The target was the pyruvate carboxyltransferase domain of homocitrate synthase from Pyrococcus horikoshii.

Target sequence: MILDSTLREGEQTPGVNYSPEQRLRIALALDEIGVDFIEVGHPAVSKDVFIGIKLIASQDLNANLLAHSRALLEDIDYVIQADVEWVGIFFCLSNACLRKRFRMSLSQALERISKAIEYAKDHGLKVRFTPEDTTRTEWENLRRAIELAKELKVDRISVADTTGGTHPLRFYTLVKKVVNFGIPVNVHCHNDLGLALANAIMGIEGGATVVDATVNGLGERAGIVDLAQIVTVLYYHYGVKKYRLDKLY

Starting minibinder sequence: MSPIERLAAFVRIMLDAAKNEREKENIFRFGELMFEIQDIIDRVFGYGDDFYRRRSRILDDLFDYYRQ

The predicted pose of the binder on its target:
């Protein structure tokens, strides 16, 4: 399965800002390709982003639509107002983030995450939770957050190699540990060392069921997994042919 | 290698592995959709008309080659 993030991760590339019409056209093409998820944007970012997301949500697309959100009720409200059914809530839980960026305890961070997830679930949203910078987050912090997510019936967990520096065998091991909690897993792999595709393959082998990708690997710094590359890998090595124009009437 | 050249190379790999005409048709349509998305991205970056004309020729050549 594939989540395409051309409209969110791709828009985090310097100089990329889609008009509402451009956003819609990309989403329509991605839906025809047959990607399982389209990450449509971060609706709290700007009015143009919000308008484009709402236009996509008004279509009768086959793909699951997912909107990016901070662990803030304001951001979740924008997802609700845009009529997107999935929210991706992210939060950085490393000791460095907690101490330096947020100046809060792990318990306080888990309380904020719990509040955001409960709010989203209470409004009928499906929730993907992302521990930002997963590969550099202490296992004890991850374990507690994922146990909380499971208790709150989070629908998916994303494992992120945010710096793109993780060795594929380490990534495999981490993904396998997260998968063992029983929540379906995405992998989001940056390509700073040319390892994004290898780490995506290791994520699949570790039991992840969705790979995050963008067209041409568009994204921050070196980007992430290239959509054409992962589609090709799935075709040749896993026998998956579903990413085609299959709208049969 | 440009983004369009990389994409064309992947489409050729997939077409070469296709087992039948239905698979070839589906793979070719995948390529067309990916080129459409790449066109929008390239316009966001402000590439000039010469870039788009070269891309069109590459797409036409790929189309003609694999329709025969």
């Amino acid at each position: 399965m594939i989540l395409d993030s051309t409209l969110r991760e791709g828009e985090q590339t310097p100089g990329v800002n889609y008009s509402p019409e451009q956003r819609l056209r990309i989403a329509l093409a991605l839906d025809e390709i047959g990607v399982d998820f389209i990450e449509v944007g971060h609706p709290a970012v700007s009015k143009d982003v919000f308008i484009g997301i709402k236009l996509i949500a008004s279509q009768d697309l086959n793909a699951n639509l997912l909107a990016h959100s901070r662990a803030l009720l304001e951001d979740i409200d924008y997802v609700i107002q845009a009529d997107v059914e999935w929210v991706g809530i992210f939060f950085c839980l490393s000791n460095a983030c907690l101490r330096k960026r947020f100046r809060m305890s792990l318990s306080q961070a888990l309380e904020r995450i719990s509040k955001a997830i409960e709010y989203a679930k209470d409004h009928g949203l499906k929730v993907r939770f992302t521990p930002e910078d997963t590969t550099r987050t202490e296992w004890e912090n991850l374990r507690r957050a994922i146990e909380l997510a499971k208790e709150l019936k989070v629908d998916r967990i994303s494992v992120a190699d945010t710096t793109g520096g993780t060795h594929p065998l380490r990534f495999y091991t981490l993904v396998k540990k997260v998968v063992n909690f029983g929540i379906p897993v995405n992998v989001h792999c940056h390509n700073d060392l040319g390892l994004a595709l290898a780490n995506a393959i290791m994520g699949i082998e570790g039991g992840a069921t969705v790979v995050d990708a963008t067209v041409n690997g568009l994204g921050e710094r070196a980007g992430i997994v290239d959509l054409a590359q992962i589609v090709t890998v799935l075709y040749y090595h896993y026998g998956v042919k579903k990413y085609r124009l299959d709208k049969l009437y | 290698m440009s983004p369009i050249e990389r994409l064309a190379a992947f489409v050729r790999i997939m077409l070469d592995a296709a087992k039948n005409e239905r698979e070839k048709e589906n793979i070719f349509r995948f390529g067309e959709l990916m080129f459409e998305i790449q066109d929008i991205i390239d316009r966001v970056f402000g590439y000039g008309d010469d870039f788009y004309r070269r891309r069109s020729r590459i797409l036409d050549d790929l189309f003609d080659y694999y329709r025969q």

All structures and rankings here came from computation, and none reflects a measured affinity.

## Round 1: N26P

N26, in the binder's second helix, only grazed target R244 and L245. Replacing it with proline was predicted to diminish binding. P26 rested against target L245 and L248, but binder E23 lost its hydrogen bond to target Y235. Proline cannot donate a backbone hydrogen bond, so strain in the helix may have outweighed the new packing. The starting design remained the template for further replacements.

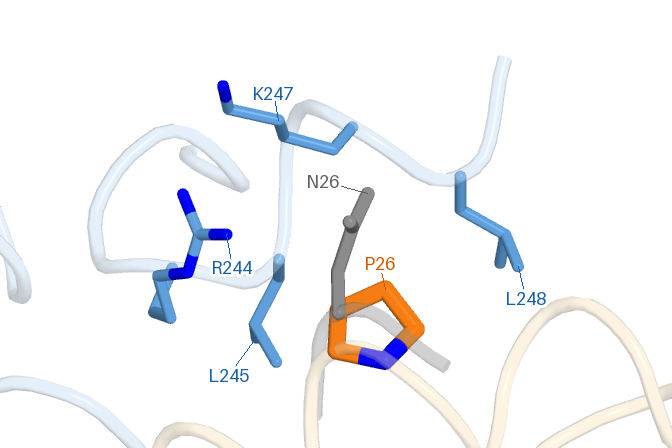
N26P near target R244, L245, K247 and L248, with the old side chain gray, the new one orange and target residues blue. Only one of the repeated predictions is pictured each time, with dashes for its possible hydrogen bonds; a bond that most other predictions lack is treated as absent in the text.

## Round 2: I13Y, L33W and I41L

Binder I13 had no consistent partner, L33 lay against target A29, E32 and I33, and I41 met target V215 and L218. With all three replaced, the design ranked about the same and was set aside.

Y13 brushed target T232, W33 kept the leucine's partners, and L41 additionally reached target T6 and Y18. Meanwhile, binder R29 lost its salt bridge to target E32. Gains and losses may have cancelled, though the individual effects could not be separated.

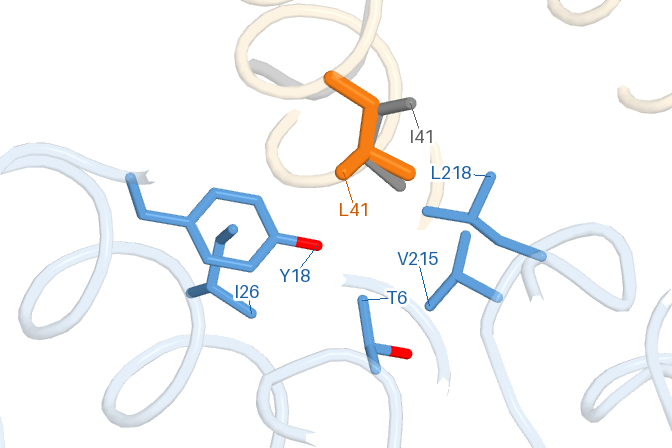
I41L with target T6, Y18, I26, V215 and L218.

## Round 3: Q38M

Binder Q38, in helix 2, made only glancing contact with target V215 and N216. The modelled interface improved with methionine, and this became the template. M38 settled against target V215, plausibly because a flexible nonpolar chain suited valine better than an amide did. Helix 1 may have helped too: binder R6 gained a salt bridge to target D226, while binder I13 and M14 reached target T232.

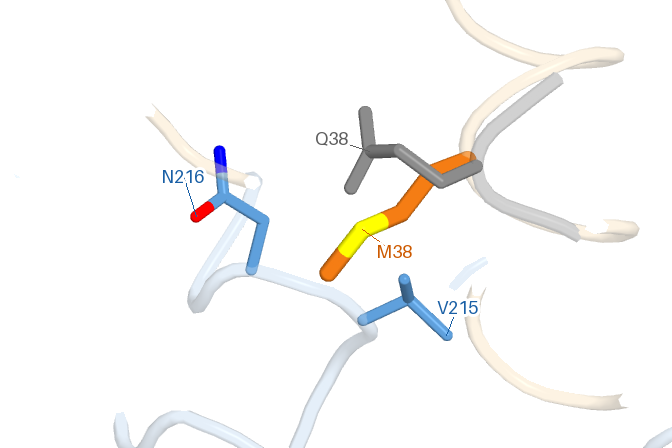
Q38M beside target V215 and N216.

## Round 4: F10N and N26G

In the template, F10 of helix 1 leaned on target A228 and Q229. Binder N26 now contacted target R244, L245 and K247, hydrogen bonding to the arginine and to the backbone of the other two. The double replacement ranked slightly better and was carried forward.

N10 retained the ring's partners and added a hydrogen bond to target T232. G26 kept only faint contact, while binder R22 gained a salt bridge to target D246. An amide seemed a reasonable match for the threonine hydroxyl, but neither replacement could be credited alone.

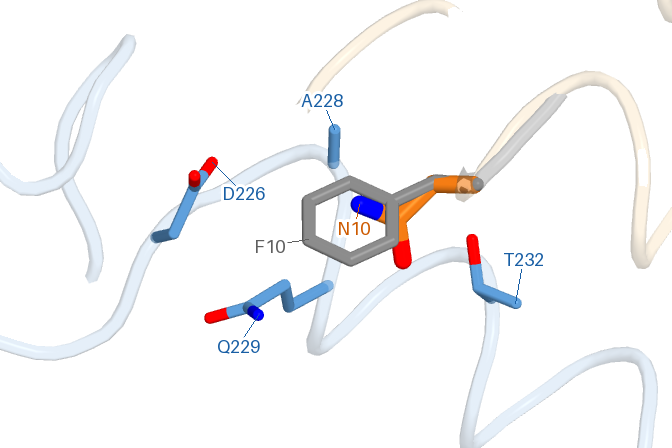
F10N among target D226, A228, Q229 and T232.

## Round 5: M34Q and D50E

Binder M34 sat against a nonpolar patch formed by target I33, V215, L227 and A228, whereas D50, in helix 3, had no regular target contact. Predicted binding was essentially unchanged, and the template stayed. Q34 held on to target L227 alone, and E50 found no partner. Giving up that packing at no apparent cost suggested that the methionine mattered less than its contacts implied.

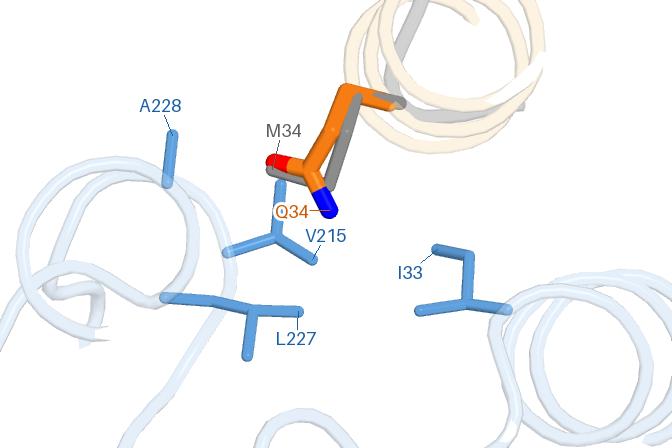
M34Q with target I33, V215, L227 and A228.

## Round 6: M14V and R29Y

M14, in the binder's first helix, touched target T232, Y235 and L245. Binder R29 formed a salt bridge with target E32 but also lay near the like charge of target R244. This pair was predicted to bind worse and was dropped.

V14 kept the same neighbors, and Y29 hydrogen bonded to target E32 while contacting R244 and K247. Binder N10 lost its hydrogen bond to target T232. That loss, the shorter side chain at 14 or the missing charge at 29 could each have contributed.

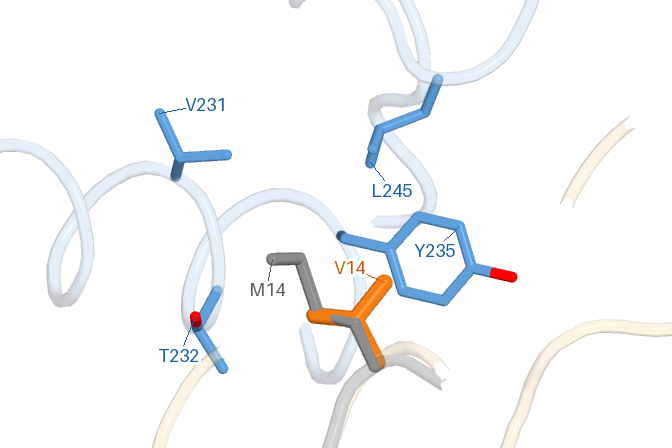
M14V facing target V231, T232, Y235 and L245.

## Round 7: M34V

This time binder M34, with its contacts to target I33, V215, L227 and A228, was replaced alone. The ranking hardly moved, so valine was not adopted. V34 only skimmed target I33 and V215, which gave more direct evidence that a long side chain was dispensable here.

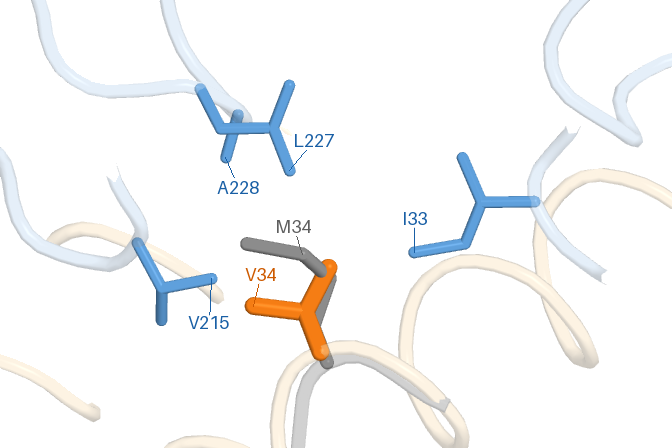
M34V near target I33, V215, L227 and A228.

## Round 8: M34T

Threonine was next to replace binder M34 against the same nonpolar patch. The modelled interface held level, and the template again kept methionine. Like valine, which it resembles in shape, T34 just brushed target I33 and V215. The position apparently tolerated a hydroxyl as well as a loss of bulk.

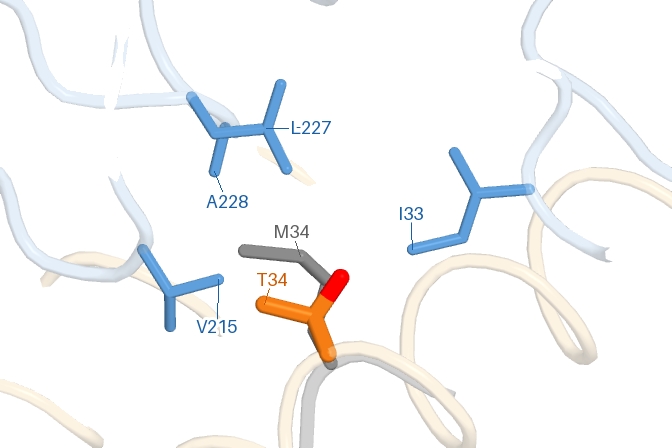
M34T alongside target I33, V215, L227 and A228.

## Round 9: L33R

Binder L33 rested on a target helix at A29, E32 and I33. With arginine there, the modelled interface deteriorated, and leucine was retained. R33 made a salt bridge to target E32 but no longer covered A29. Since the tryptophan in round 2 had preserved that contact in a design that held its rank, nonpolar coverage was probably worth more here than another charge pair.

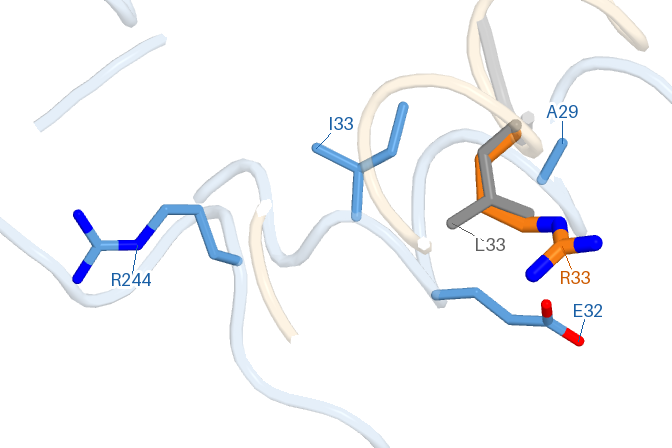
L33R with target A29, E32, I33 and R244.

## Round 10: R22M

Early in helix 2, binder R22 paired with the charge of target D246 and lay along K247 and L248. The methionine variant ranked worse and was not kept. M22 touched target D246 and L248 but could not form a salt bridge, and the hydrogen bond from binder N10 to target T232 disappeared again. The bridge had also vanished in round 7 without penalty, so the lost hydrogen bond or a nonpolar group amid charges seemed likelier causes.

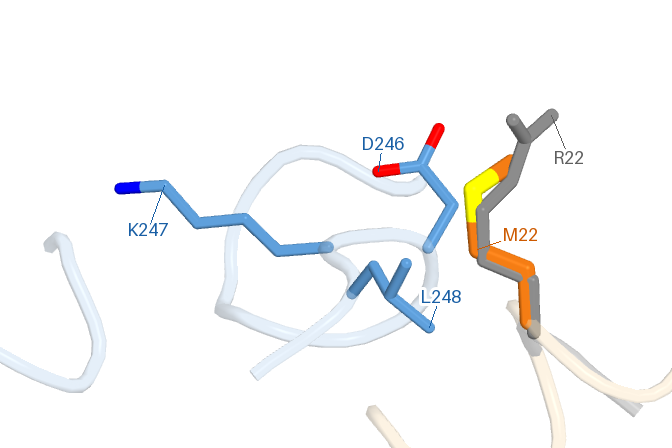
R22M beside target D246, K247 and L248.

## Round 11: V11L, M34T and F45Q

Binder V11, in helix 1, had no lasting target contact, and M34 still occupied its nonpolar patch. F45, at the far end of helix 2, covered target T13, V16, Y18 and L218. Together, the replacements were predicted to boost binding, and all three entered the template.

L11 stayed off the target, T34 grazed target I33 and V215, and Q45 kept only target V16. These sparser contacts did not explain the gain. M34T had been neutral alone, which pointed toward V11L, F45Q or a combined effect.

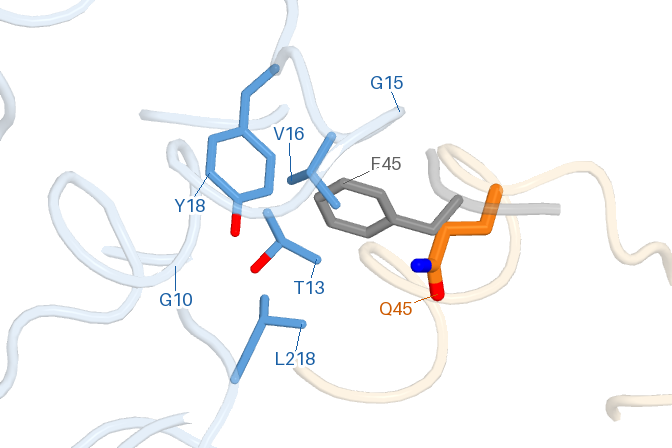
F45Q near target G10, T13, G15, V16, Y18 and L218.

## Round 12: R22E and R55N

By now binder R22 had lost its salt bridge and only lightly touched target L245, D246 and K247, while R55, in helix 3, had no stable partner. The variant was predicted to bind about as well as the template, which was retained. E22 lay against target K247 and Y249, and N55 remained off the interface. Tolerance of a charge reversal suggested that this template did not need a positive charge at 22.

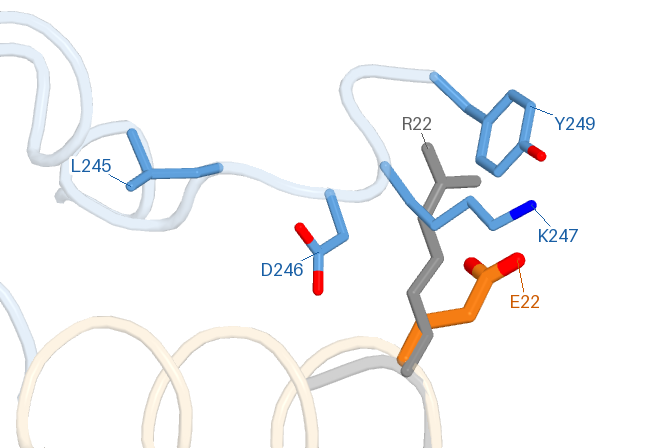
R22E with target L245, D246, K247 and Y249.

## Round 13: S56R

S56, in the binder's third helix, made no persistent contact with the target. The arginine variant ranked better and became the template. R56 did not engage the target either, and the only contact gained was between binder P3 and target N216. An indirect effect through helix stability or overall charge was possible, but the contacts offered no clear explanation.

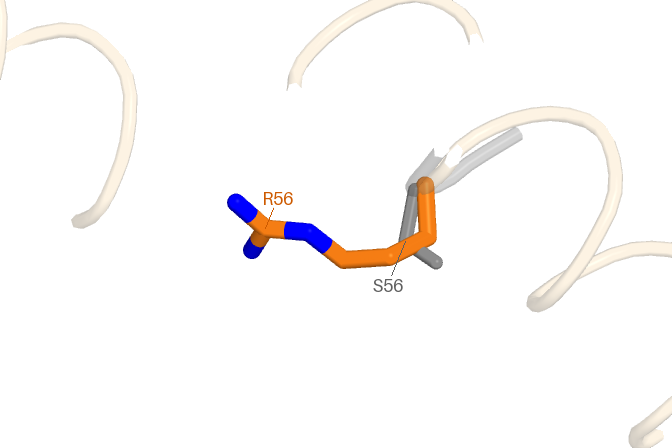
S56R, with no target residue close enough to be drawn.

## Round 14: Y47K

Y47 lay in a binder loop without a regular target partner. Lysine made no appreciable difference to predicted binding and was not carried forward. K47 also stayed clear of the target, which probably accounted for the indifference, although binder R22 and E25 picked up contacts with target Y249.

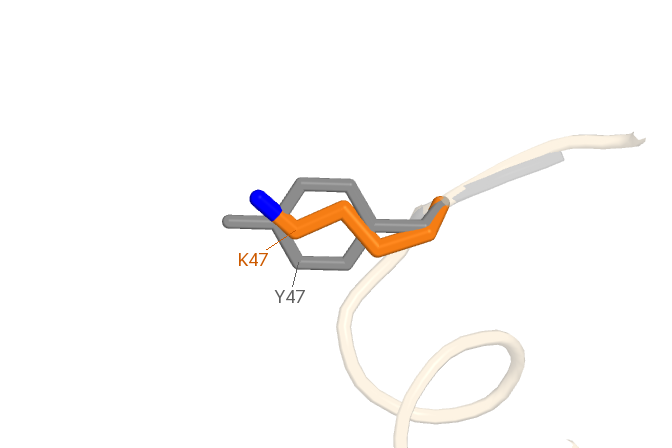
Y47K, with no target residue near enough to show.

## What the predictions favored

The best design came from round 13 and carried F10N, V11L, N26G, M34T, Q38M, F45Q and S56R. It ranked far better than the start, and its interface was predicted with confidence.

Final sequence: MSPIERLAANLRIMLDAAKNEREKEGIFRFGELTFEIMDIIDRVQGYGDDFYRRRRRILDDLFDYYRQ

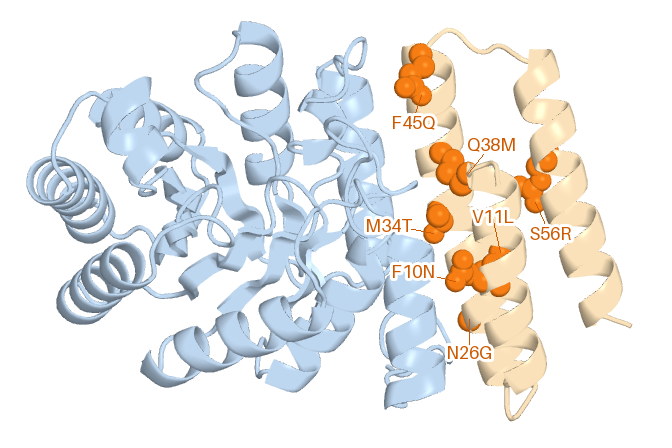
The final complex, with the target pale blue, the binder pale orange and side chains that differ from the start as orange spheres.

The predictions favored a nonpolar face on binder helix 2. F30, L33, I37, I40 and I41 covered a target surface including I26, A29, L30, I33, V215, L218, A228 and V231, although F30, I37 and I40 were never varied. Methionine was preferred over glutamine at binder position 38, where it ended up against target N216.

Helix 1 supplied mixed chemistry: R6 paired with target D226, the amide of N10 hydrogen bonded to target T232, and nonpolar I13, M14 and A17 lay over target T232, Y235 and Y236. Charged residues on helix 2 completed the interface, with E23 meeting target Y235 and K241, and R29 meeting target E32.

Binder position 34 accepted smaller or polar side chains, and 45 did not require an aromatic ring. The predictions argued against proline at 26, arginine in place of the nonpolar residue at 33, methionine at 22, and M14V combined with R29Y.